The binder covered a surface of small nuclear ribonucleoprotein E made up of a helix near the N-terminus, the neighbouring β-strands and the loops between them. This surface offered both nonpolar side chains and exposed backbone groups.

Target sequence: MAYRGQGQKVQKVMVQPINLIFRYLQNRSRIRVWLYEQVNMRTEGSIIGFDECMNLVLDDAEEIHSKTKSRKQLGRIMLKGDNITLLQSVSN

Starting minibinder, 92 residues: DNISKEEIALAMYRVIAQILHYLKEAGSKKEKEVQKALNKLYKKYAKLIEAANGDEAKILKLMKEFIKEAFDIAAKISKVPKVAKIKKKLEN

Predicted structure:
């Protein structure tokens, strides 16, 4: 007979962000990613993978320049987690 | 372009999870101490970001400050080289 674990508080802190990202994966949500070093552009794409460092793989990715609103097609890319400031779900 | 409270929470928890992953990868014994300090920092910035009242530019500035402070705290407590390297990148 196995004991039930008592590490729920640690798992709760780490599970919340993973649960939202899993929901994004399941729904094939398009997300907008704000990068730390980039103030003049944002990256959008459909999330298709991530790892423990929160590196993301985006499909059908676009680079969107904030001033011109021009879009550059990037295809499938990986974003390094340590460059990410914010993830936002794109409704439209 | 409304950033939801859930998305802000995800962004901050992502940073904390990233830092704790680097500590685990390095075999650091400071994970609990860092987690406590980062949870306190989370509470501080959650209040500041809520006070920004949906102002996207203010929220992004506060998120960048949170990231810088989180890595600074973690680097000071843990002395993990990868965390210190990222801290230096963020200061530039």
């Amino acid at each position: 007979m196995a004991y039930r674990g008592q590490g729920q508080k640690v798992q709760k802190v780490m599970v919340q962000p993973i649960n939202l990202i899993f929901r994004y994966l399941q729904n094939r949500s398009r997300i907008r990613v704000w990068l730390y070093e980039q103030v003049n552009m944002r990256t959008e794409g459909s999330i298709i993978g991530f790892d423990e460092c929160m590196n993301l793989v985006l499909d059908d990715a676009e680079e969107i320049h904030s001033k011109t609103k021009s879009r550059k097609q990037l295809g499938r890319i990986m974003l390094k987690g340590d460059n990410i400031t914010l993830l936002q779900s794109v409704s439209n | 372009d409304n950033i939801s409270k859930e998305e802000i929470a995800l962004a901050m928890y992502r940073v904390i999870a990233q830092i704790l992953h680097y500590l685990k990868e390095a075999g650091s014994k400071k994970e609990k101490e860092v987690q406590k300090a980062l949870n306190k920092l989370y509470k501080k910035y959650a209040k500041l970001i809520e006070a920004a009242n949906g102002d996207e530019a203010k929220i992004l500035k506060l998120m960048k400050e949170f990231i810088k402070e989180a890595f600074d705290i973690a680097a000071k407590i843990s002395k993990v080289p990868k965390v210190a390297k990222i801290k230096k990148k963020l200061e530039n």

All structures and outcomes here were computed rather than measured, and real binding may differ. Each trial edited the best design so far, called the parent.

Trial 1 made Ile67Lys in binder helix 3, where isoleucine had rested against target Tyr36 and Thr85. The edit was predicted to favor binding and was carried forward. Lysine kept the Tyr36 contact and hydrogen-bonded to the backbone of target Asp82, probably because its long stem could pack while its amine reached a carbonyl.

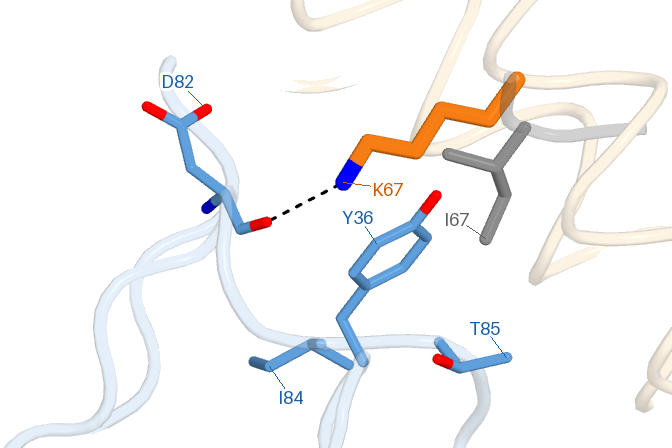
Ile67Lys beside target Tyr36, Asp82, Ile84 and Thr85, with the old side chain gray, the new one orange and target residues blue. Here and below, any dashes link polar atoms that lie close in one sampled model; the text follows the consensus of the predictions, so the two can differ.

Trial 2 made Asp1Ser/Arg14Met. Asp1 had grazed target Arg32 and Gln88, while Arg14 in helix 1 had hydrogen-bonded to the target backbone at Met54, Gly81 and Ile84. Predicted binding moved upward, and both edits were kept. Ser1 only brushed Gln88, whereas Met14 lay against target Met54 and Leu87. A flexible nonpolar chain may have suited that patch, though neither edit was tested alone.

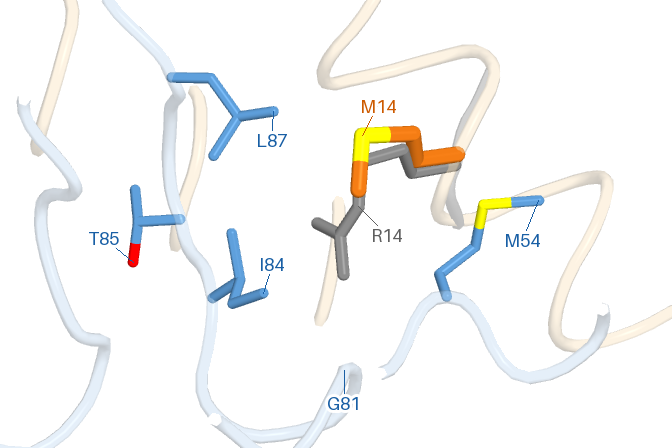
Arg14Met among target Met54, Gly81, Ile84 and Leu87.

Trial 3 made Ala11Lys/Met14Val. Ala11 had touched target Leu86, and Met14 target Met54 and Leu87. The variant was modelled as a severely compromised binder. No reliable pose emerged, so contacts could not explain the loss or assign it to either edit.

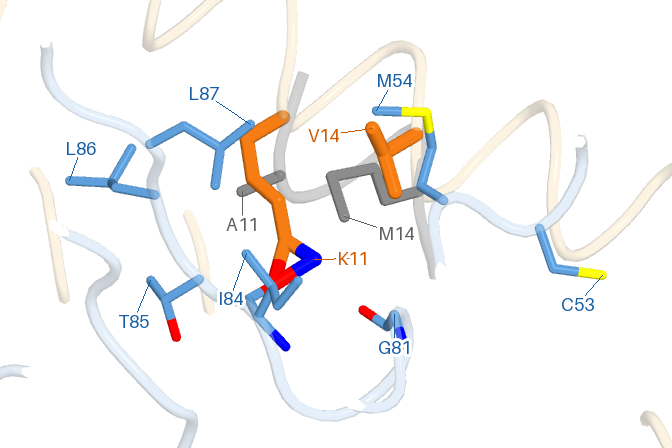
Ala11Lys/Met14Val near target Met54, Leu86 and Leu87.

Trial 4 reversed two helix 3 charges with Glu56Lys/Lys67Glu. Glu56 had leaned on target Trp34, and Lys67 by now bonded to the target backbone at Gly81, Asp82 and Ile84. Afterwards the binder was expected to bind far more loosely. It shifted position, and neither new residue held a stable contact. Glutamate's inability to donate hydrogen bonds to carbonyls may have contributed.

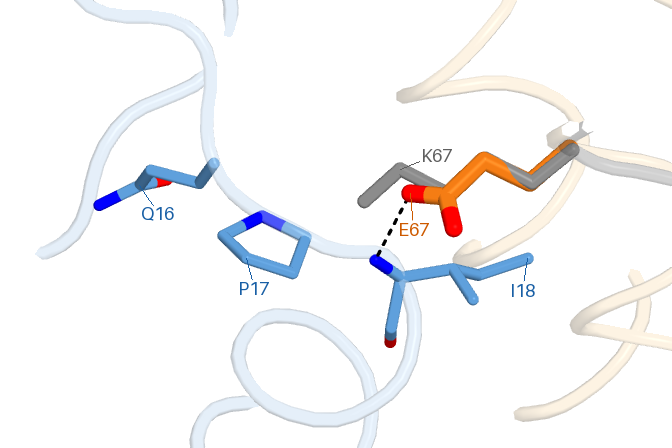
Lys67Glu with target Gln16, Pro17 and Ile18, the old binder overlaid on the new pose.

Trial 5 made Asn2Ile in the binder's opening loop, where asparagine had skimmed target Gln88. Computed affinity roughly matched that of the parent, which was retained. Ile2 formed a backbone hydrogen bond with Gln88, suggesting that the side chain mattered little.

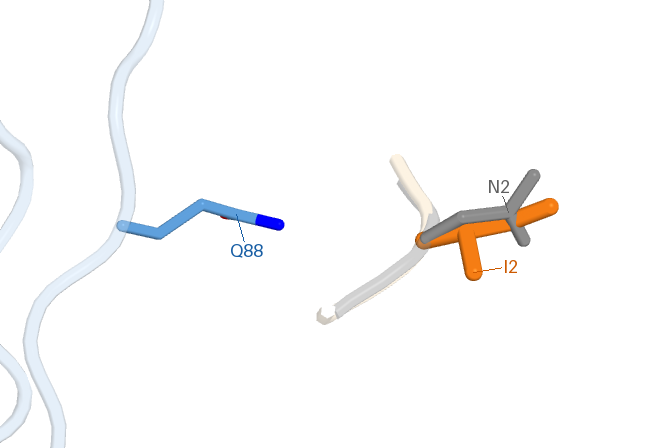
Asn2Ile beside target Gln88.

Trial 6 made Met14Phe, replacing the methionine that met target Met54 and Leu87. The predicted result was a large loss relative to the parent. The ring kept both partners and added target Ile21 and Leu56, but binder Ala9 and Gln18 lost packing. Its rigid bulk probably disturbed the seating of helix 1.

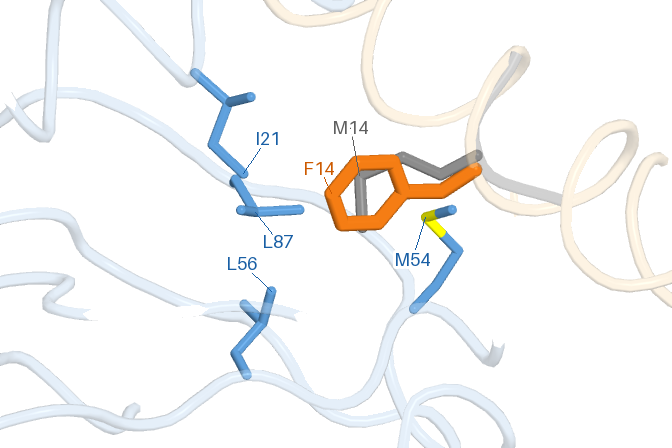
Met14Phe among target Ile21, Met54, Leu56 and Leu87.

Trial 7 made Leu10Ser/Lys64Leu. Leu10 in helix 1 had nestled against target Leu20 and Ile21, while Lys64 in helix 3 had touched target Tyr36 and bonded to its backbone. In the model, the pair seemed strongly unfavorable to binding. Ser10 reached only Leu20, and Leu64 touched Tyr36 without the bond. Either the thinner nonpolar contact or the missing donor could have been responsible.

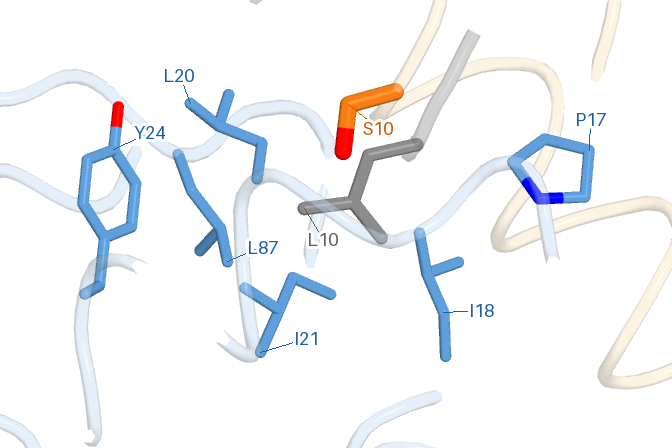
Leu10Ser facing target Pro17, Leu20 and Ile21.

Trial 8 made Glu7Leu in helix 1, where glutamate had lain along target Gln88 and hydrogen-bonded to the backbone of Ser89. Predicted binding went sharply downward. Leucine touched target Tyr24, Leu87, Gln88 and Ser89, but the wider packing apparently could not replace the hydrogen bond.

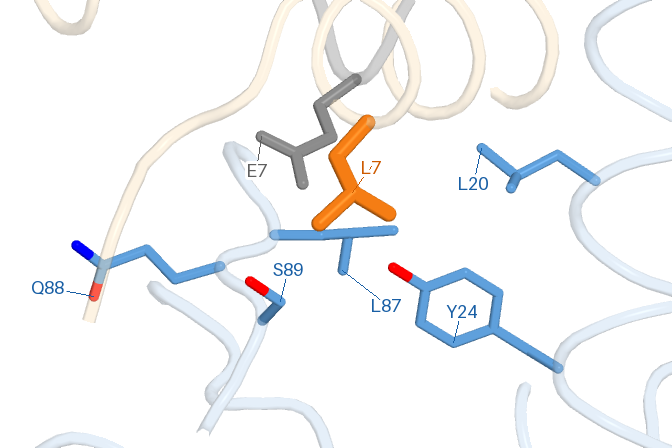
Glu7Leu near target Tyr24, Leu87, Gln88 and Ser89.

Trial 9 made Glu7Val at the same contact with target Gln88 and Ser89. The variant behaved in the model as a much weaker binder. Valine sat against target Leu86 and Gln88 with no bond to Ser89, again suggesting a need for a hydrogen-bond acceptor.

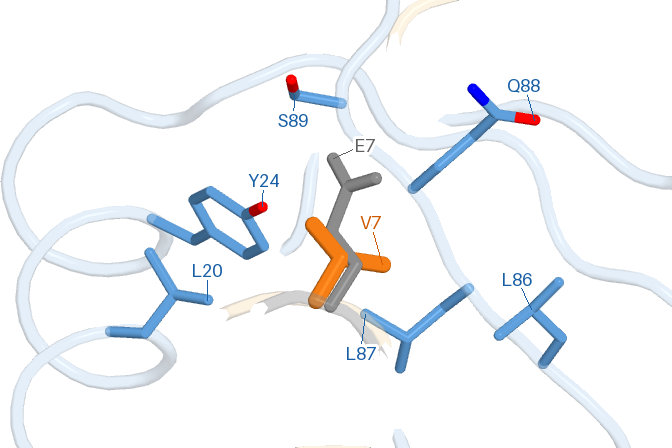
Glu7Val near target Leu86, Gln88 and Ser89.

Trial 10 made Leu10Tyr, changing the residue seated on target Leu20 and Ile21. With this edit, the binder was expected to hold far less tightly. Tyrosine also reached target Pro17 and Leu87, while binder Ala9 lost Pro17 and binder Met14 lost Leu87. The larger ring seemed to gain contacts at its neighbours' expense.

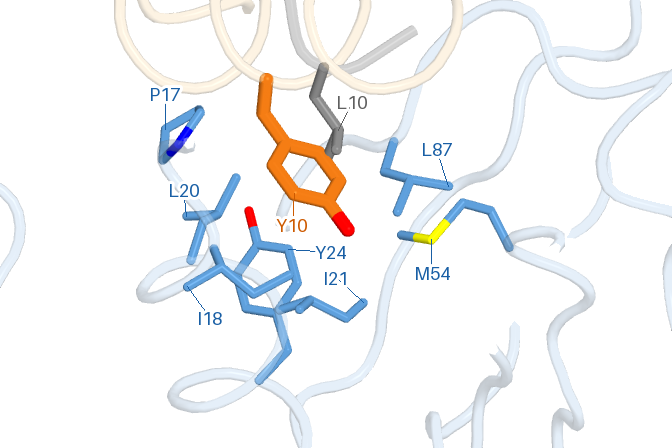
Leu10Tyr among target Pro17, Leu20, Ile21 and Leu87.

Trial 11 made Glu7Val/Lys67Ile. Both old residues had bonded to the target backbone, Glu7 at Ser89 and Lys67 at Gly81, Asp82 and Ile84. Computed affinity fell far below the parent's. The binder could not be placed with confidence, plausibly because neither new side chain could form hydrogen bonds.

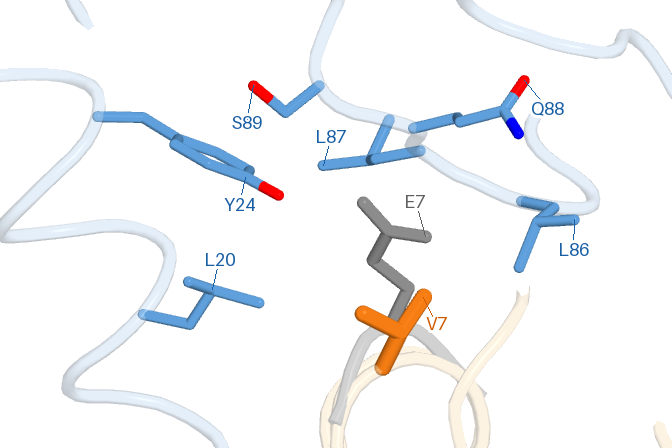
Glu7Val near target Gln88 and Ser89, the variant overlaid on the earlier design's pose.

Trial 12 made Gln18Phe in helix 1, where glutamine had touched target Cys53 and bonded to its backbone. The prediction was a heavy loss against the parent. Phenylalanine lay instead against target Ile18, Phe50 and Met54, while binder Leu10 lost target Ile21 and binder Lys67 lost its bond to target Ile84. Accommodating the ring probably pulled the interface out of register.

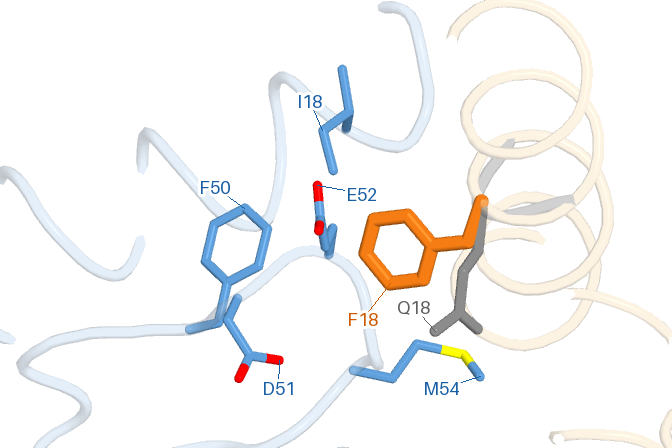
Gln18Phe with target Ile18, Phe50 and Met54, the old binder overlaid on the new pose.

Trial 13 made Glu6Val/Gln18Arg. Glu6 in helix 1 had only just reached target Leu20, and Gln18 had held target Cys53. The pair appeared inconsequential for predicted binding and was not kept. Val6 met target Gln16 and Leu20, and Arg18 formed a salt bridge with target Asp82. These gains may have been offset as binder Lys64 and Lys67 lost interactions with target Tyr36.

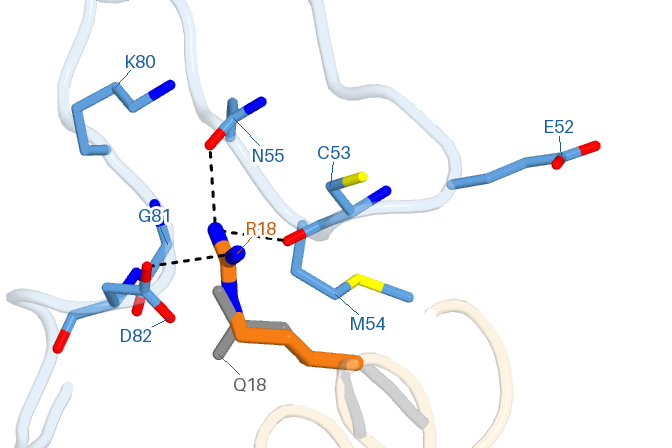
Gln18Arg near target Cys53, Gly81 and Asp82.

Trial 14 made Leu90Tyr in helix 4, where leucine had engaged target Tyr36 through packing and a backbone hydrogen bond. Predicted binding moved in no clear direction, and the parent stood. Tyrosine stayed against Tyr36 but bonded to the backbone of target Asp82, apparently an even trade.

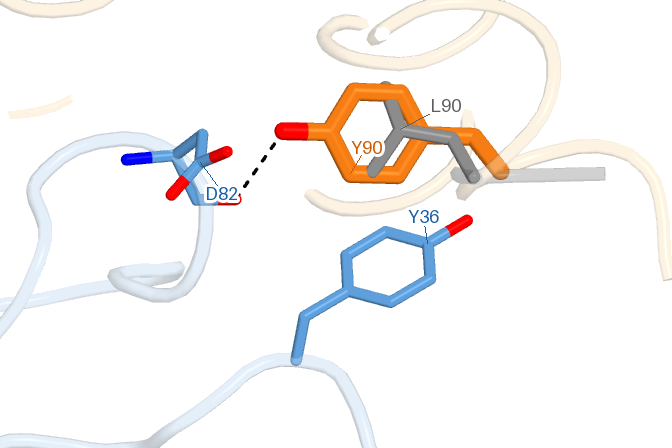
Leu90Tyr beside target Tyr36 and Asp82.

Trial 15 made Ile3Leu/Lys64His. Ile3 in the opening loop had touched target Leu86, and Lys64 had bonded to the backbone of target Tyr36. The variant was modelled as a poorer binder. Leu3 added target Gln88 and His64 bonded to target Thr85 instead, while binder Lys67 lost contacts with target Tyr36, Gly81 and Asp82. That disturbance may explain the decline, though the edits were not separated.

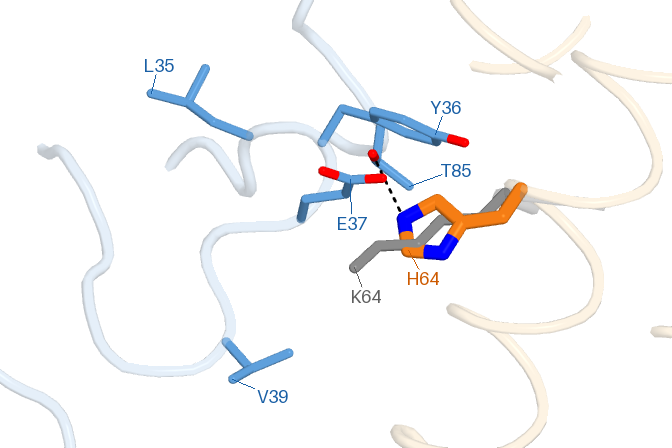
Lys64His near target Tyr36 and Thr85.

Trial 16 made Asn2Pro/Lys64Arg. Asn2 had made glancing contact with target Gln88, and Lys64 had held target Tyr36. The binder was then expected to bind more tightly, and both edits were carried forward. Pro2 remained marginal, while Arg64 bonded to the backbone of target Leu35 and spread across Tyr36, Val39 and Thr85. Arginine's reach offered a plausible reason, but a contribution from proline could not be excluded.

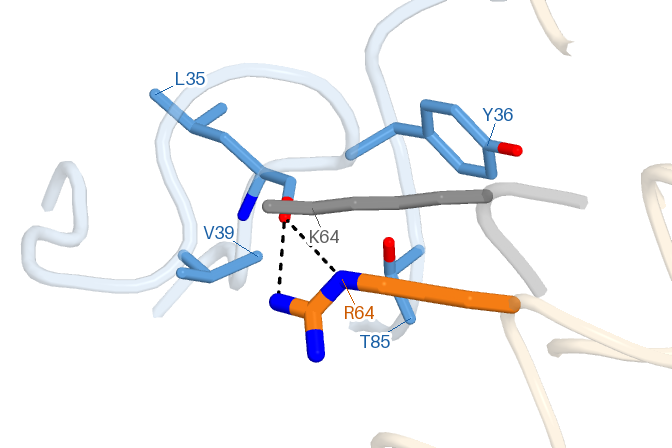
Lys64Arg among target Leu35, Tyr36, Val39 and Thr85.

Trial 17 made Gln18Leu/Leu90Lys. In this parent, Gln18 had bonded to target Cys53 and Asp82, and Leu90 had rested on target Tyr36. Computed affinity was about level with the parent's, and neither edit was kept. Leu18 packed against target Cys53, Gly81 and Asp82, while Lys90 found no lasting partner. Binder Ile86 picked up Tyr36, perhaps compensating.

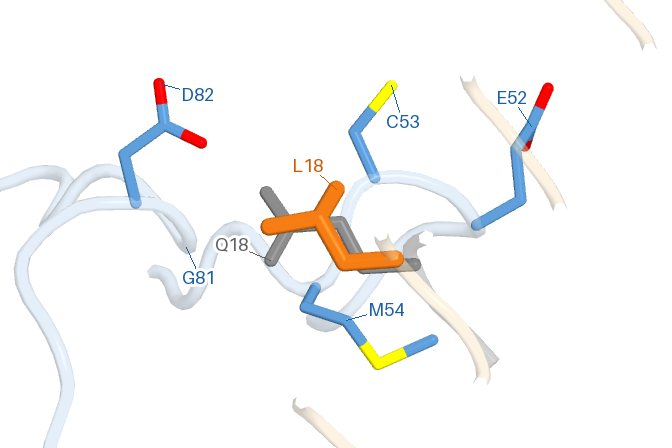
Gln18Leu near target Cys53, Gly81 and Asp82.

Trial 18 made Tyr13Trp/Gln18Lys. Tyr13 in helix 1 had covered target Pro17 and Ile18, and Gln18 had linked target Cys53 and Asp82. The predicted result was a large loss. Trp13 exchanged Ile18 for the target's Met14, and Lys18 kept the Cys53 bond and formed a salt bridge with Asp82, while binder Lys67 lost its bond to target Gly81. Tryptophan's bulk or competition between the lysines could have been the cause.

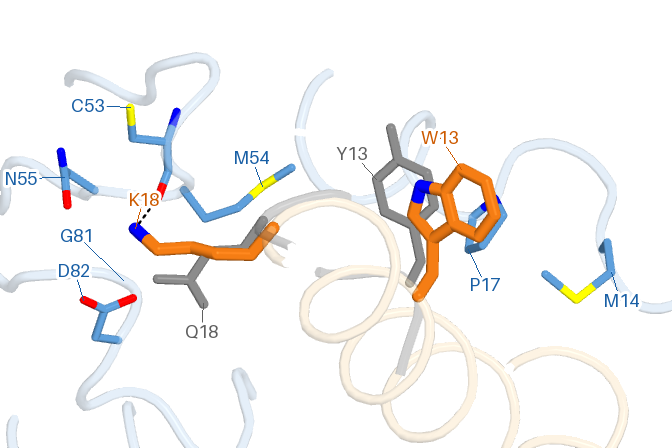
Tyr13Trp/Gln18Lys with target Met14, Pro17, Cys53 and Asp82.

Trial 19 made Ala11Leu in helix 1, where alanine had sat against target Leu86. Placed in the parent, the edit seemed highly unfavorable to predicted binding. Leucine touched target Thr85 as well, and binder Tyr22 lost target Cys53. These modest changes explained little, though there may have been too little room beside the strand.

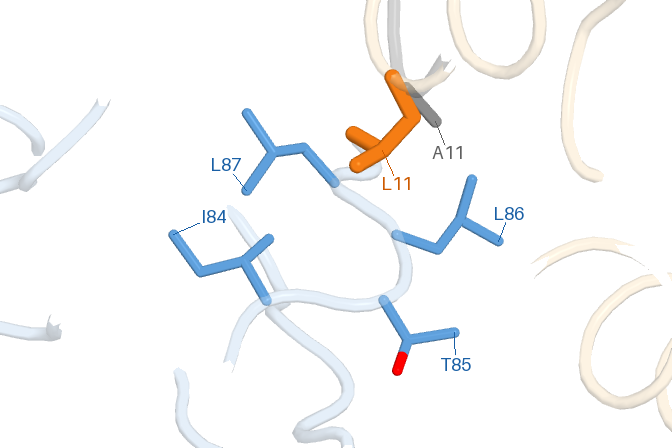
Ala11Leu against target Thr85 and Leu86.

The best design overall came from trial 16. It carried Asp1Ser/Asn2Pro/Arg14Met/Lys64Arg/Ile67Lys and was predicted to bind far better than the start.

Final sequence: SPISKEEIALAMYMVIAQILHYLKEAGSKKEKEVQKALNKLYKKYAKLIEAANGDEAKILKLMREFKKEAFDIAAKISKVPKVAKIKKKLEN

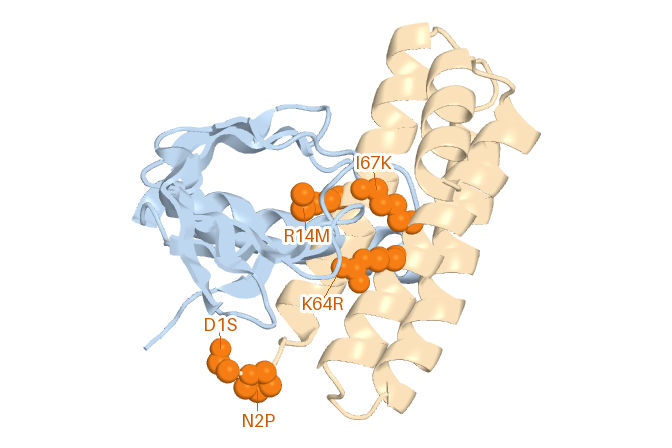
The final complex, with the target pale blue, the binder pale orange and side chains differing from the start as orange spheres.

The predictions favored a binder that combined closely fitted nonpolar packing with hydrogen bonds to the target's exposed backbone. On helix 1, that meant medium-sized nonpolar side chains, Leu10 against the target helix and Met14 against target Met54 and Leu87, with a small Ala11 beside target Leu86. The favored polar anchors were binder Glu7, accepting a bond from target Ser89, and Lys67, donating to target Gly81, Asp82 and Ile84. A long donor such as Arg64 also appeared to suit the region around target Tyr36, though it was tested only in combination.

Binder positions 2, 6 and 90 tolerated the changes tried, and position 18 accepted arginine or leucine in paired edits. The predictions disfavored aromatic rings at positions 10, 14 and 18, a larger residue at 11, and nonpolar replacements for Glu7. Extra contacts at one position were often a poor bargain when they cost a backbone hydrogen bond or displaced a neighbour.